Scientist: An exposed phenylalanine, flanked by arginines, marks this helical site on the chaperone Skp from a Solemya velesiana gill symbiont. The target sequence is: MKKTAIILLAGLLGFCGTVLSEELRIGVVNINYLLAKSPQNNAASKKLDAEFKSRNNDLVGKQKKLKTLEEKLERDSAVMSADEAKRLEQDIRSRKRQLKNSRDEFREDLNLRRSEETNKLLKYISEVINQVAEERKLDLVLSNVPGVVYASKRLDITEDVLDKLNAQATSGGSK

The starting design, a 68-residue minibinder, is: SDDEEKAEEAIKLMKKIVKEYKDDGDDIDESELAPQLFSLLFQVPEEHQDKFVDAIMDAMMEIEEASD

Computed backbone of the complex, before any changes:
Amino acid sequence: MKKTAIILLAGLLGFCGTVLSEELRIGVVNINYLLAKSPQNNAASKKLDAEFKSRNNDLVGKQKKLKTLEEKLERDSAVMSADEAKRLEQDIRSRKRQLKNSRDEFREDLNLRRSEETNKLLKYISEVINQVAEERKLDLVLSNVPGVVYASKRLDITEDVLDKLNAQATSGGSK
Amino acid sequence: SDDEEKAEEAIKLMKKIVKEYKDDGDDIDESELAPQLFSLLFQVPEEHQDKFVDAIMDAMMEIEEASD
Repeated sequence: MKKTAIILLAGLLGFCGTVLSEELRIGVVNINYLLAKSPQNNAASKKLDAEFKSRNNDLVGKQKKLKTLEEKLERDSAVMSADEAKRLEQDIRSRKRQLKNSRDEFREDLNLRRSEETNKLLKYISEVINQVAEERKLDLVLSNVPGVVYASKRLDITEDVLDKLNAQATSGGSK
Repeated sequence: SDDEEKAEEAIKLMKKIVKEYKDDGDDIDESELAPQLFSLLFQVPEEHQDKFVDAIMDAMMEIEEASD
């Protein structure tokens, strides 16, 4: 009599069982910690050092030369002619302006290069976070920012991400 | 204020690194110090960058002078 009712009930029970077995899997990550501790930070830092080393040496040279001229003026001013002292004072003033301009340019370029390297690091860290999230079948990863007041340690994937960043640095995969 | 305190701690660390290099002479590998200074830039909030860049420039110049 009620074979259709039995089939519908069995189908409903199967559907309910499927729905009850799913749970949301969430991770949390401290991006600032990963920026600070990642080996890719060390690589970016070495790159910036290499890029700015020659300009730093030039600044040191300009500063040493300026100091030498200032000491000459202080030491020898009593035995210089007025014209000689005036020319030296004008050379010192010109070199001070050049040094200031070179320092300002270095500051601006370093700020730009730091920002560019930070963006590359964040993009790479995000890709590794995605890899860890996929491996752990996470549905969502939250950054450890002011909006996240509490997360239990079992949700924290920061060290797993750092381990993968370390592993990829030894394989030379960072670009 | 956390950002400002963090910025001050980073500058103090830079000064400490340079002082230890100058005090120890050639015992410390210069190639390890410079990357440490640059790594601090990635930890500094953007609103404090100019202050840190100036401190890094001063630190790099002191390291180069000491290596002469």

Colleague: Binder helices 2 and 3 lie across the site, with binder M57 against that phenylalanine, target F106. Every structure here, like every gain, loss or tie, is a computational estimate and not a measurement.

Scientist: Each trial is compared with the parent, the best design so far. What's the verdict on binder substitutions P35G/D58A/E64R?

Colleague: Unfavourable, with weaker predicted binding. In the parent, P35 touches target K46, D58 forms a salt bridge with target R103, and E64 rests on target V60. The variant has no reliable pose. Alanine cannot keep that bridge and glycine may loosen helix 2, but the blame can't be assigned.

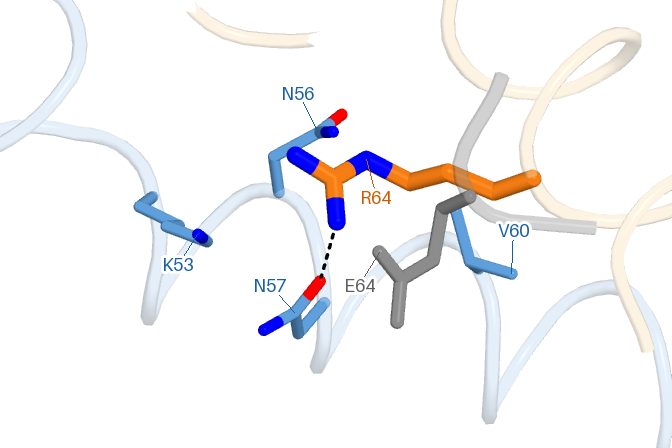
E64R near target K53, N56, N57 and V60, with the old side chain gray, the new one orange and target residues blue. Only one of the repeated predictions is pictured each time, with dashes for its possible hydrogen bonds; the text follows the consensus of the predictions, so the two can differ.

Scientist: True or false: F42L would outperform the parent.

Colleague: True, as predicted, and it becomes the parent. F42 touches target N41, A44, S45, L48, E117, T118 and L121. Leucine keeps A44, L48, E117 and L121, while binder S39 gains a hydrogen bond to target N41. The smaller hydrophobic side chain may let helix 2 settle more comfortably.

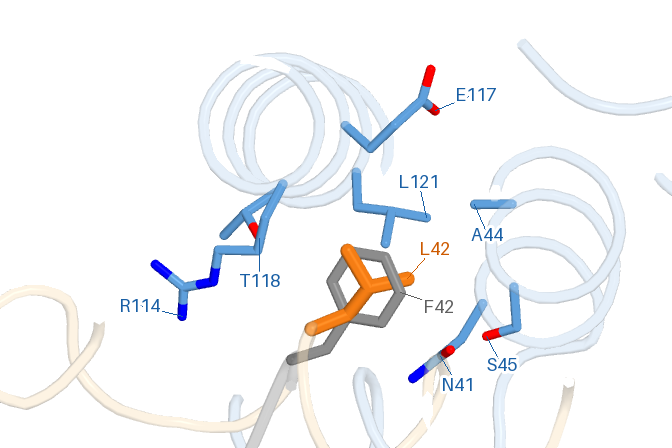
F42L among target N41, A44, S45, E117, T118 and L121.

Scientist: Should L42N/V53F/D58E be avoided?

Colleague: Yes, predicted binding drops sharply, and no dependable pose emerges. Asparagine puts a polar group where L42 meets target L48 and L121. Phenylalanine may crowd V53's place against target R107, L110 and N111, and glutamate lengthens the partner of target R103. Any of these could contribute.

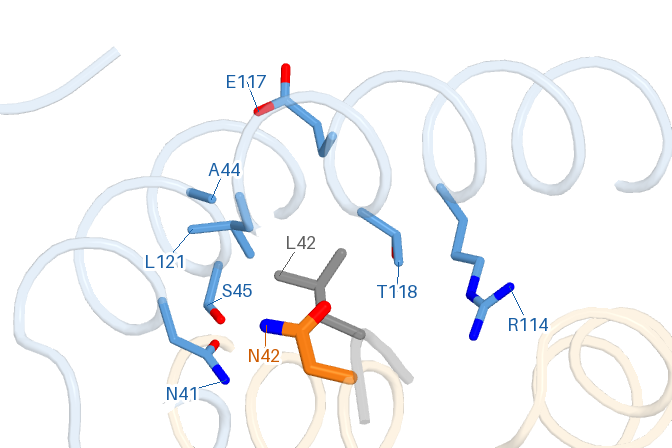
L42N, laid onto the parent's pose, near target A44, S45, E117 and L121.

Scientist: Does L42I/Q43N/E46D improve or worsen binding?

Colleague: It worsens it greatly in the prediction, again with no trustworthy pose. Isoleucine branches closer to the backbone than L42, so it may fit differently. The other substitutions shorten Q43, which lies on target L35 and A36, and E46, which only grazes target R114. Their effects can't be separated.

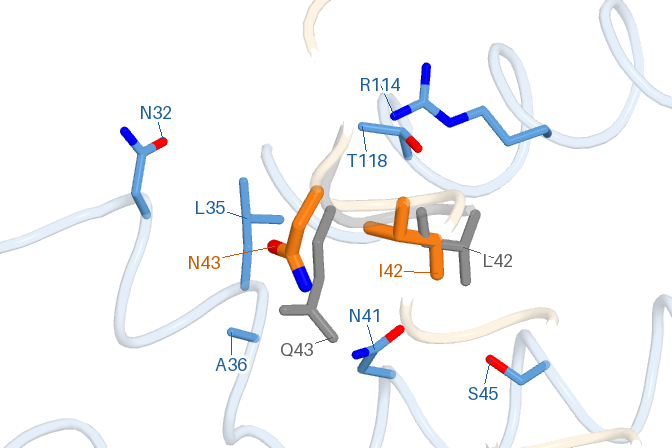
L42I/Q43N near target L35, A36, N41, S45 and T118.

Scientist: Is M61Y a neutral change?

Colleague: Yes, it's predicted to be neutral, so the parent stays. Methionine touches target L59, V60 and Q63, and tyrosine keeps the last two. This position seems to accept a ring without profiting from it.

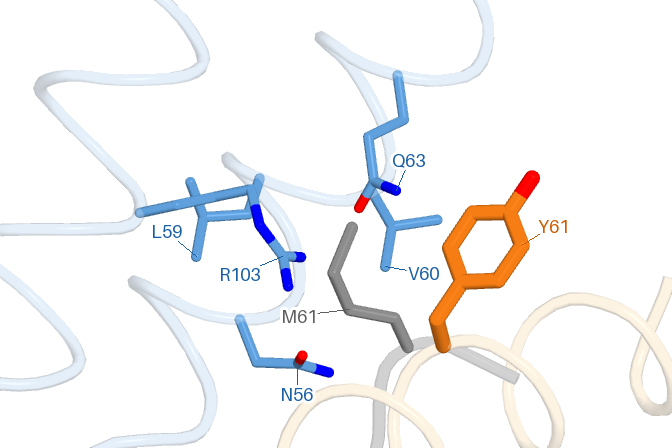
M61Y beside target L59, V60 and Q63.

Scientist: Is S31D/Q49A/M61Y an upgrade?

Colleague: Yes, a predicted upgrade, and all three carry forward. S31 has no steady contact, whereas aspartate forms a salt bridge with target K53. Alanine gives up Q49's hydrogen bonds to target N111, R114 and S115 but still touches R114, which gains a salt bridge with binder E46. Y61 again meets target V60 and Q63. Since M61Y alone is neutral, the gain probably comes from one or both of the others.

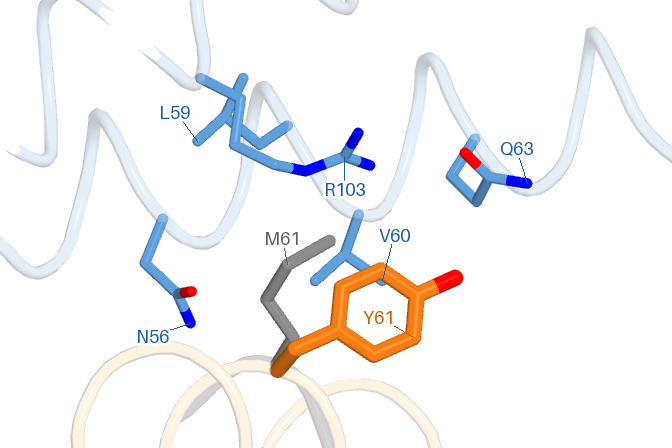
M61Y with target N56, L59, V60, Q63 and R103.

Scientist: What's the verdict on F38Y?

Colleague: Favourable: modelled binding improves, giving a new parent. Both rings lie against target S45, L48, D49 and L110. Nearby hydrogen bonds shift, with binder P35 replacing S39 as the partner of target S45, and binder L42 gaining one to target T118. A hydroxyl may suit this partly polar setting, though the ring's own contacts don't explain the gain.

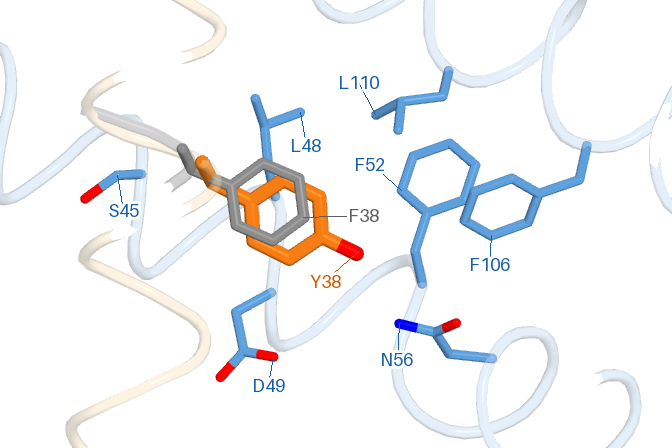
F38Y among target S45, L48, D49, F52 and L110.

Scientist: True or false: D58I would beat the parent.

Colleague: False, it's expected to underperform. Aspartate pairs with target R103, while isoleucine finds no lasting contact. Binder D50, V53 and M57 also lose contacts along helix 3. The charge pair probably helps hold that helix in place.

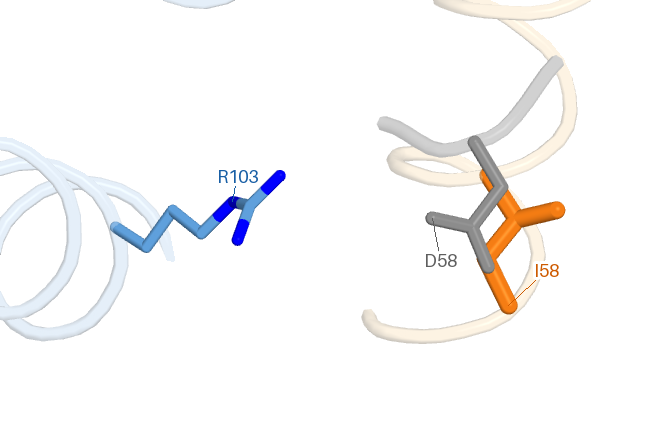
D58I beside target R103.

Scientist: Should P35V be avoided?

Colleague: No, it boosts predicted binding and joins the parent. Valine keeps proline's contacts with target K46 and D49 and rests against S45, whose hydrogen bond returns to binder S39. Restoring a backbone NH may steady helix 2. The gain comes despite binder D31 approaching the like charge of target D49.

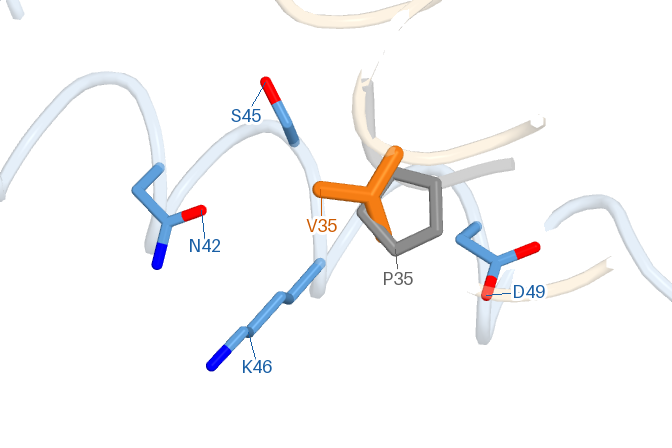
P35V near target N42, S45, K46 and D49.

Scientist: Does M57I help or hurt?

Colleague: Neither; it looks neutral in the prediction and isn't kept. Isoleucine retains methionine's contacts with target R103 and F106 but loses L59, while binder D54 gains a salt bridge and a hydrogen bond with R103. Either hydrophobic side chain seems able to cover F106.

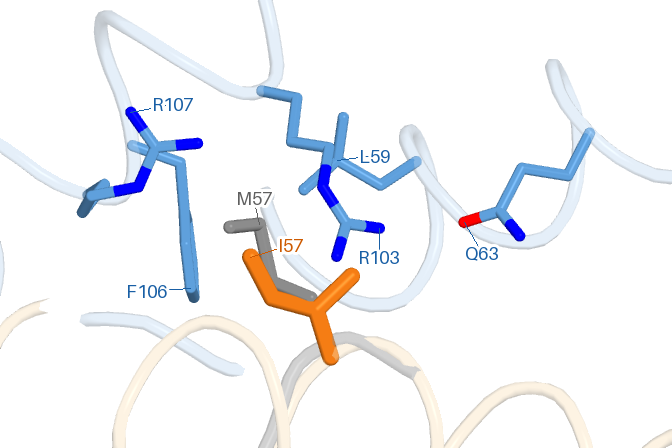
M57I against target L59, R103 and F106.

Scientist: Is E30K/L37F/V53I neutral?

Colleague: No, it's predicted to be beneficial, and it becomes the parent. Positions 30 and 37 have no steady target contact before or after. I53 keeps valine's contacts with target F106, R107 and L110 and adds N111. Fuller packing is a plausible reason, but the other two could act through the binder's fold or charge.

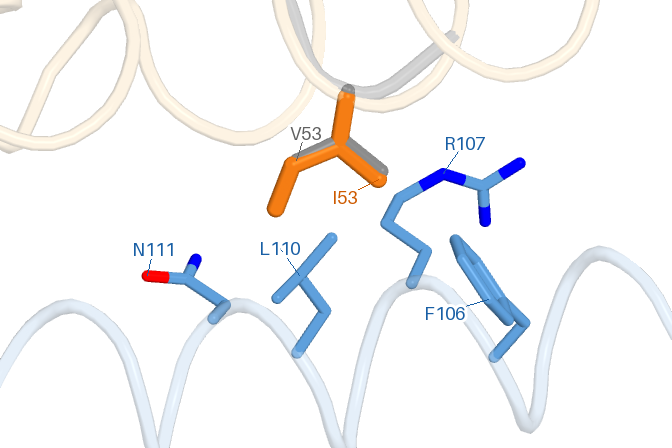
V53I against target F106, R107, L110 and N111.

Scientist: Is I28G an upgrade?

Colleague: No, the prediction makes it a sideways move, so I28 stays. Neither side chain engages the target from this loop, which may be why the swap matters little.

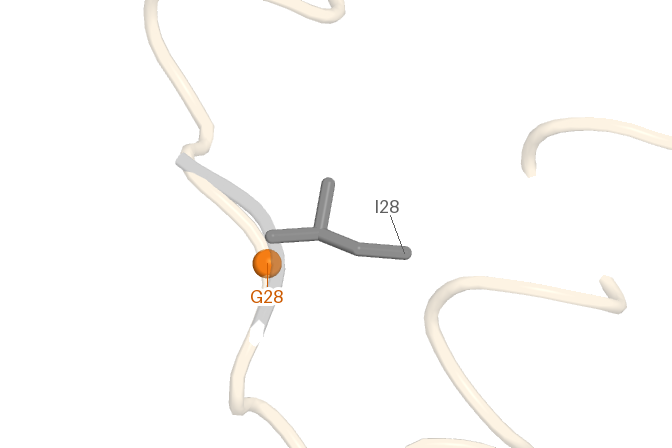
I28G, with no target residue close enough to draw.

Scientist: What's the verdict on E20D/K51E/M57I?

Colleague: Neutral. Predicted binding is unchanged, and so is the parent. Positions 20 and 51 hold no target contact in either form. I57 matches methionine on target L59, R103 and F106, and binder D54 again pairs with R103 without evident benefit.

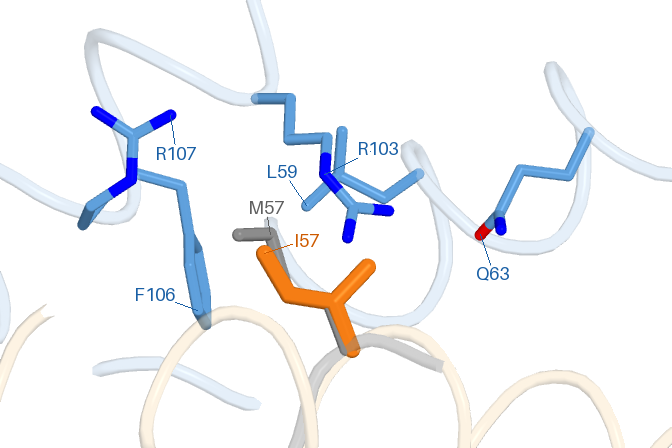
M57I with target L59, Q63, R103, F106 and R107.

Scientist: True or false: D2P/M57I/E65L would outperform the parent.

Colleague: False, the two are predicted to tie, and the parent stands. Proline drops D2's faint contact with target P146. Leucine trades E65's salt bridge to target K67 for packing against K64, and I57 keeps methionine's partners. That outlying bridge seems replaceable, though opposing effects could cancel.

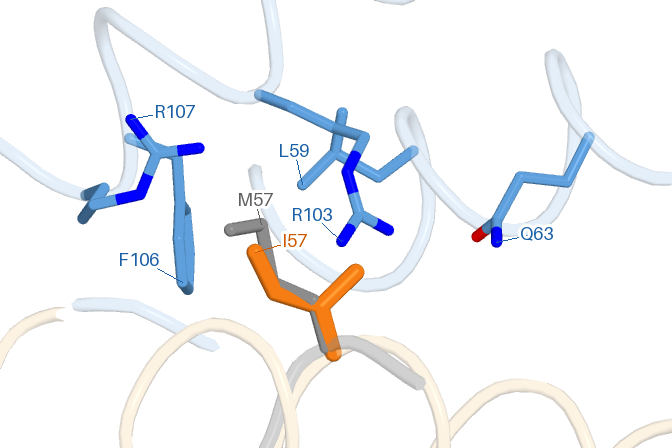
M57I near target L59, R103 and F106.

Scientist: Should M57I alone be avoided on this parent?

Colleague: Not necessarily; it's computed to be neutral, and methionine stays. Both residues touch target L59, R103 and F106. The added bridge from binder D54 to R103 recurs, showing that an extra contact need not improve a design.

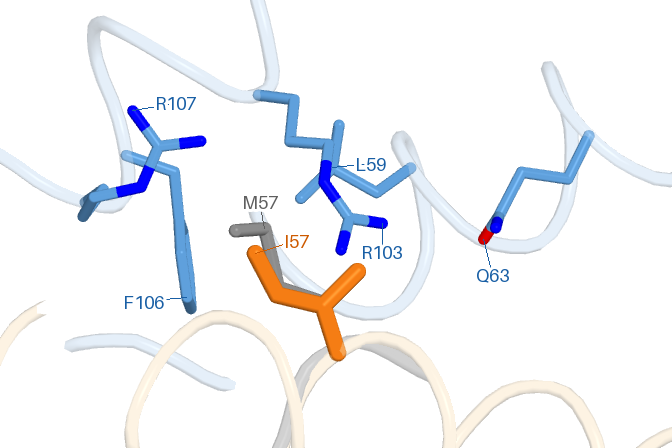
M57I beside target L59, R103, F106 and R107.

Scientist: Which design comes out best overall?

Colleague: The one carrying E30K/S31D/P35V/L37F/F38Y/F42L/Q49A/V53I/M61Y. Its modelled interface is confident, and it's predicted to bind far better than the start. Its sequence is: SDDEEKAEEAIKLMKKIVKEYKDDGDDIDKDELAVQFYSLLLQVPEEHADKFIDAIMDAMYEIEEASD

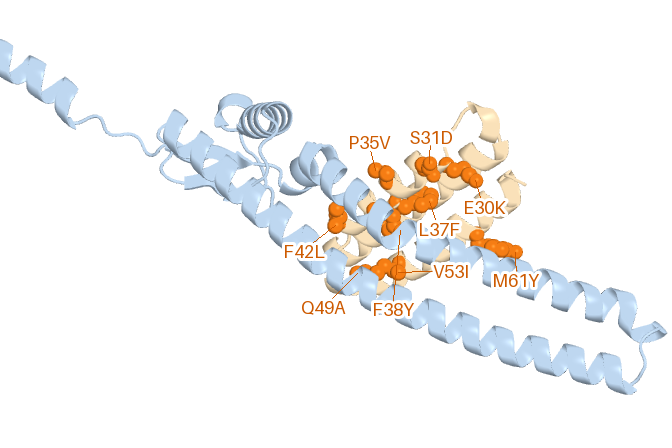
The final complex, with the target pale blue, the binder pale orange and side chains that differ from the start as orange spheres.

Scientist: So what does this target want from a binder?

Colleague: The predictions favor a hydrophobic centre with matched charges around it. On binder helix 2, that means leucine at 42 against target A44, L48 and L121, tyrosine at 38 against L48 and L110, and valine at 35 beside S45 and K46. On helix 3, isoleucine at 53 and methionine or isoleucine at 57 cover target F106, while 61 accepts methionine or tyrosine.

Around these, binder D58 pairs with target R103, D54 with R107 and D31 with K53, though only D58 is tested alone. The predictions argue against a hydrophobic replacement for D58, or a return to phenylalanine at 38 or 42 or proline at 35. Asparagine or isoleucine at 42, phenylalanine at 53 and glycine at 35 also deserve caution, although each fares poorly only alongside other substitutions.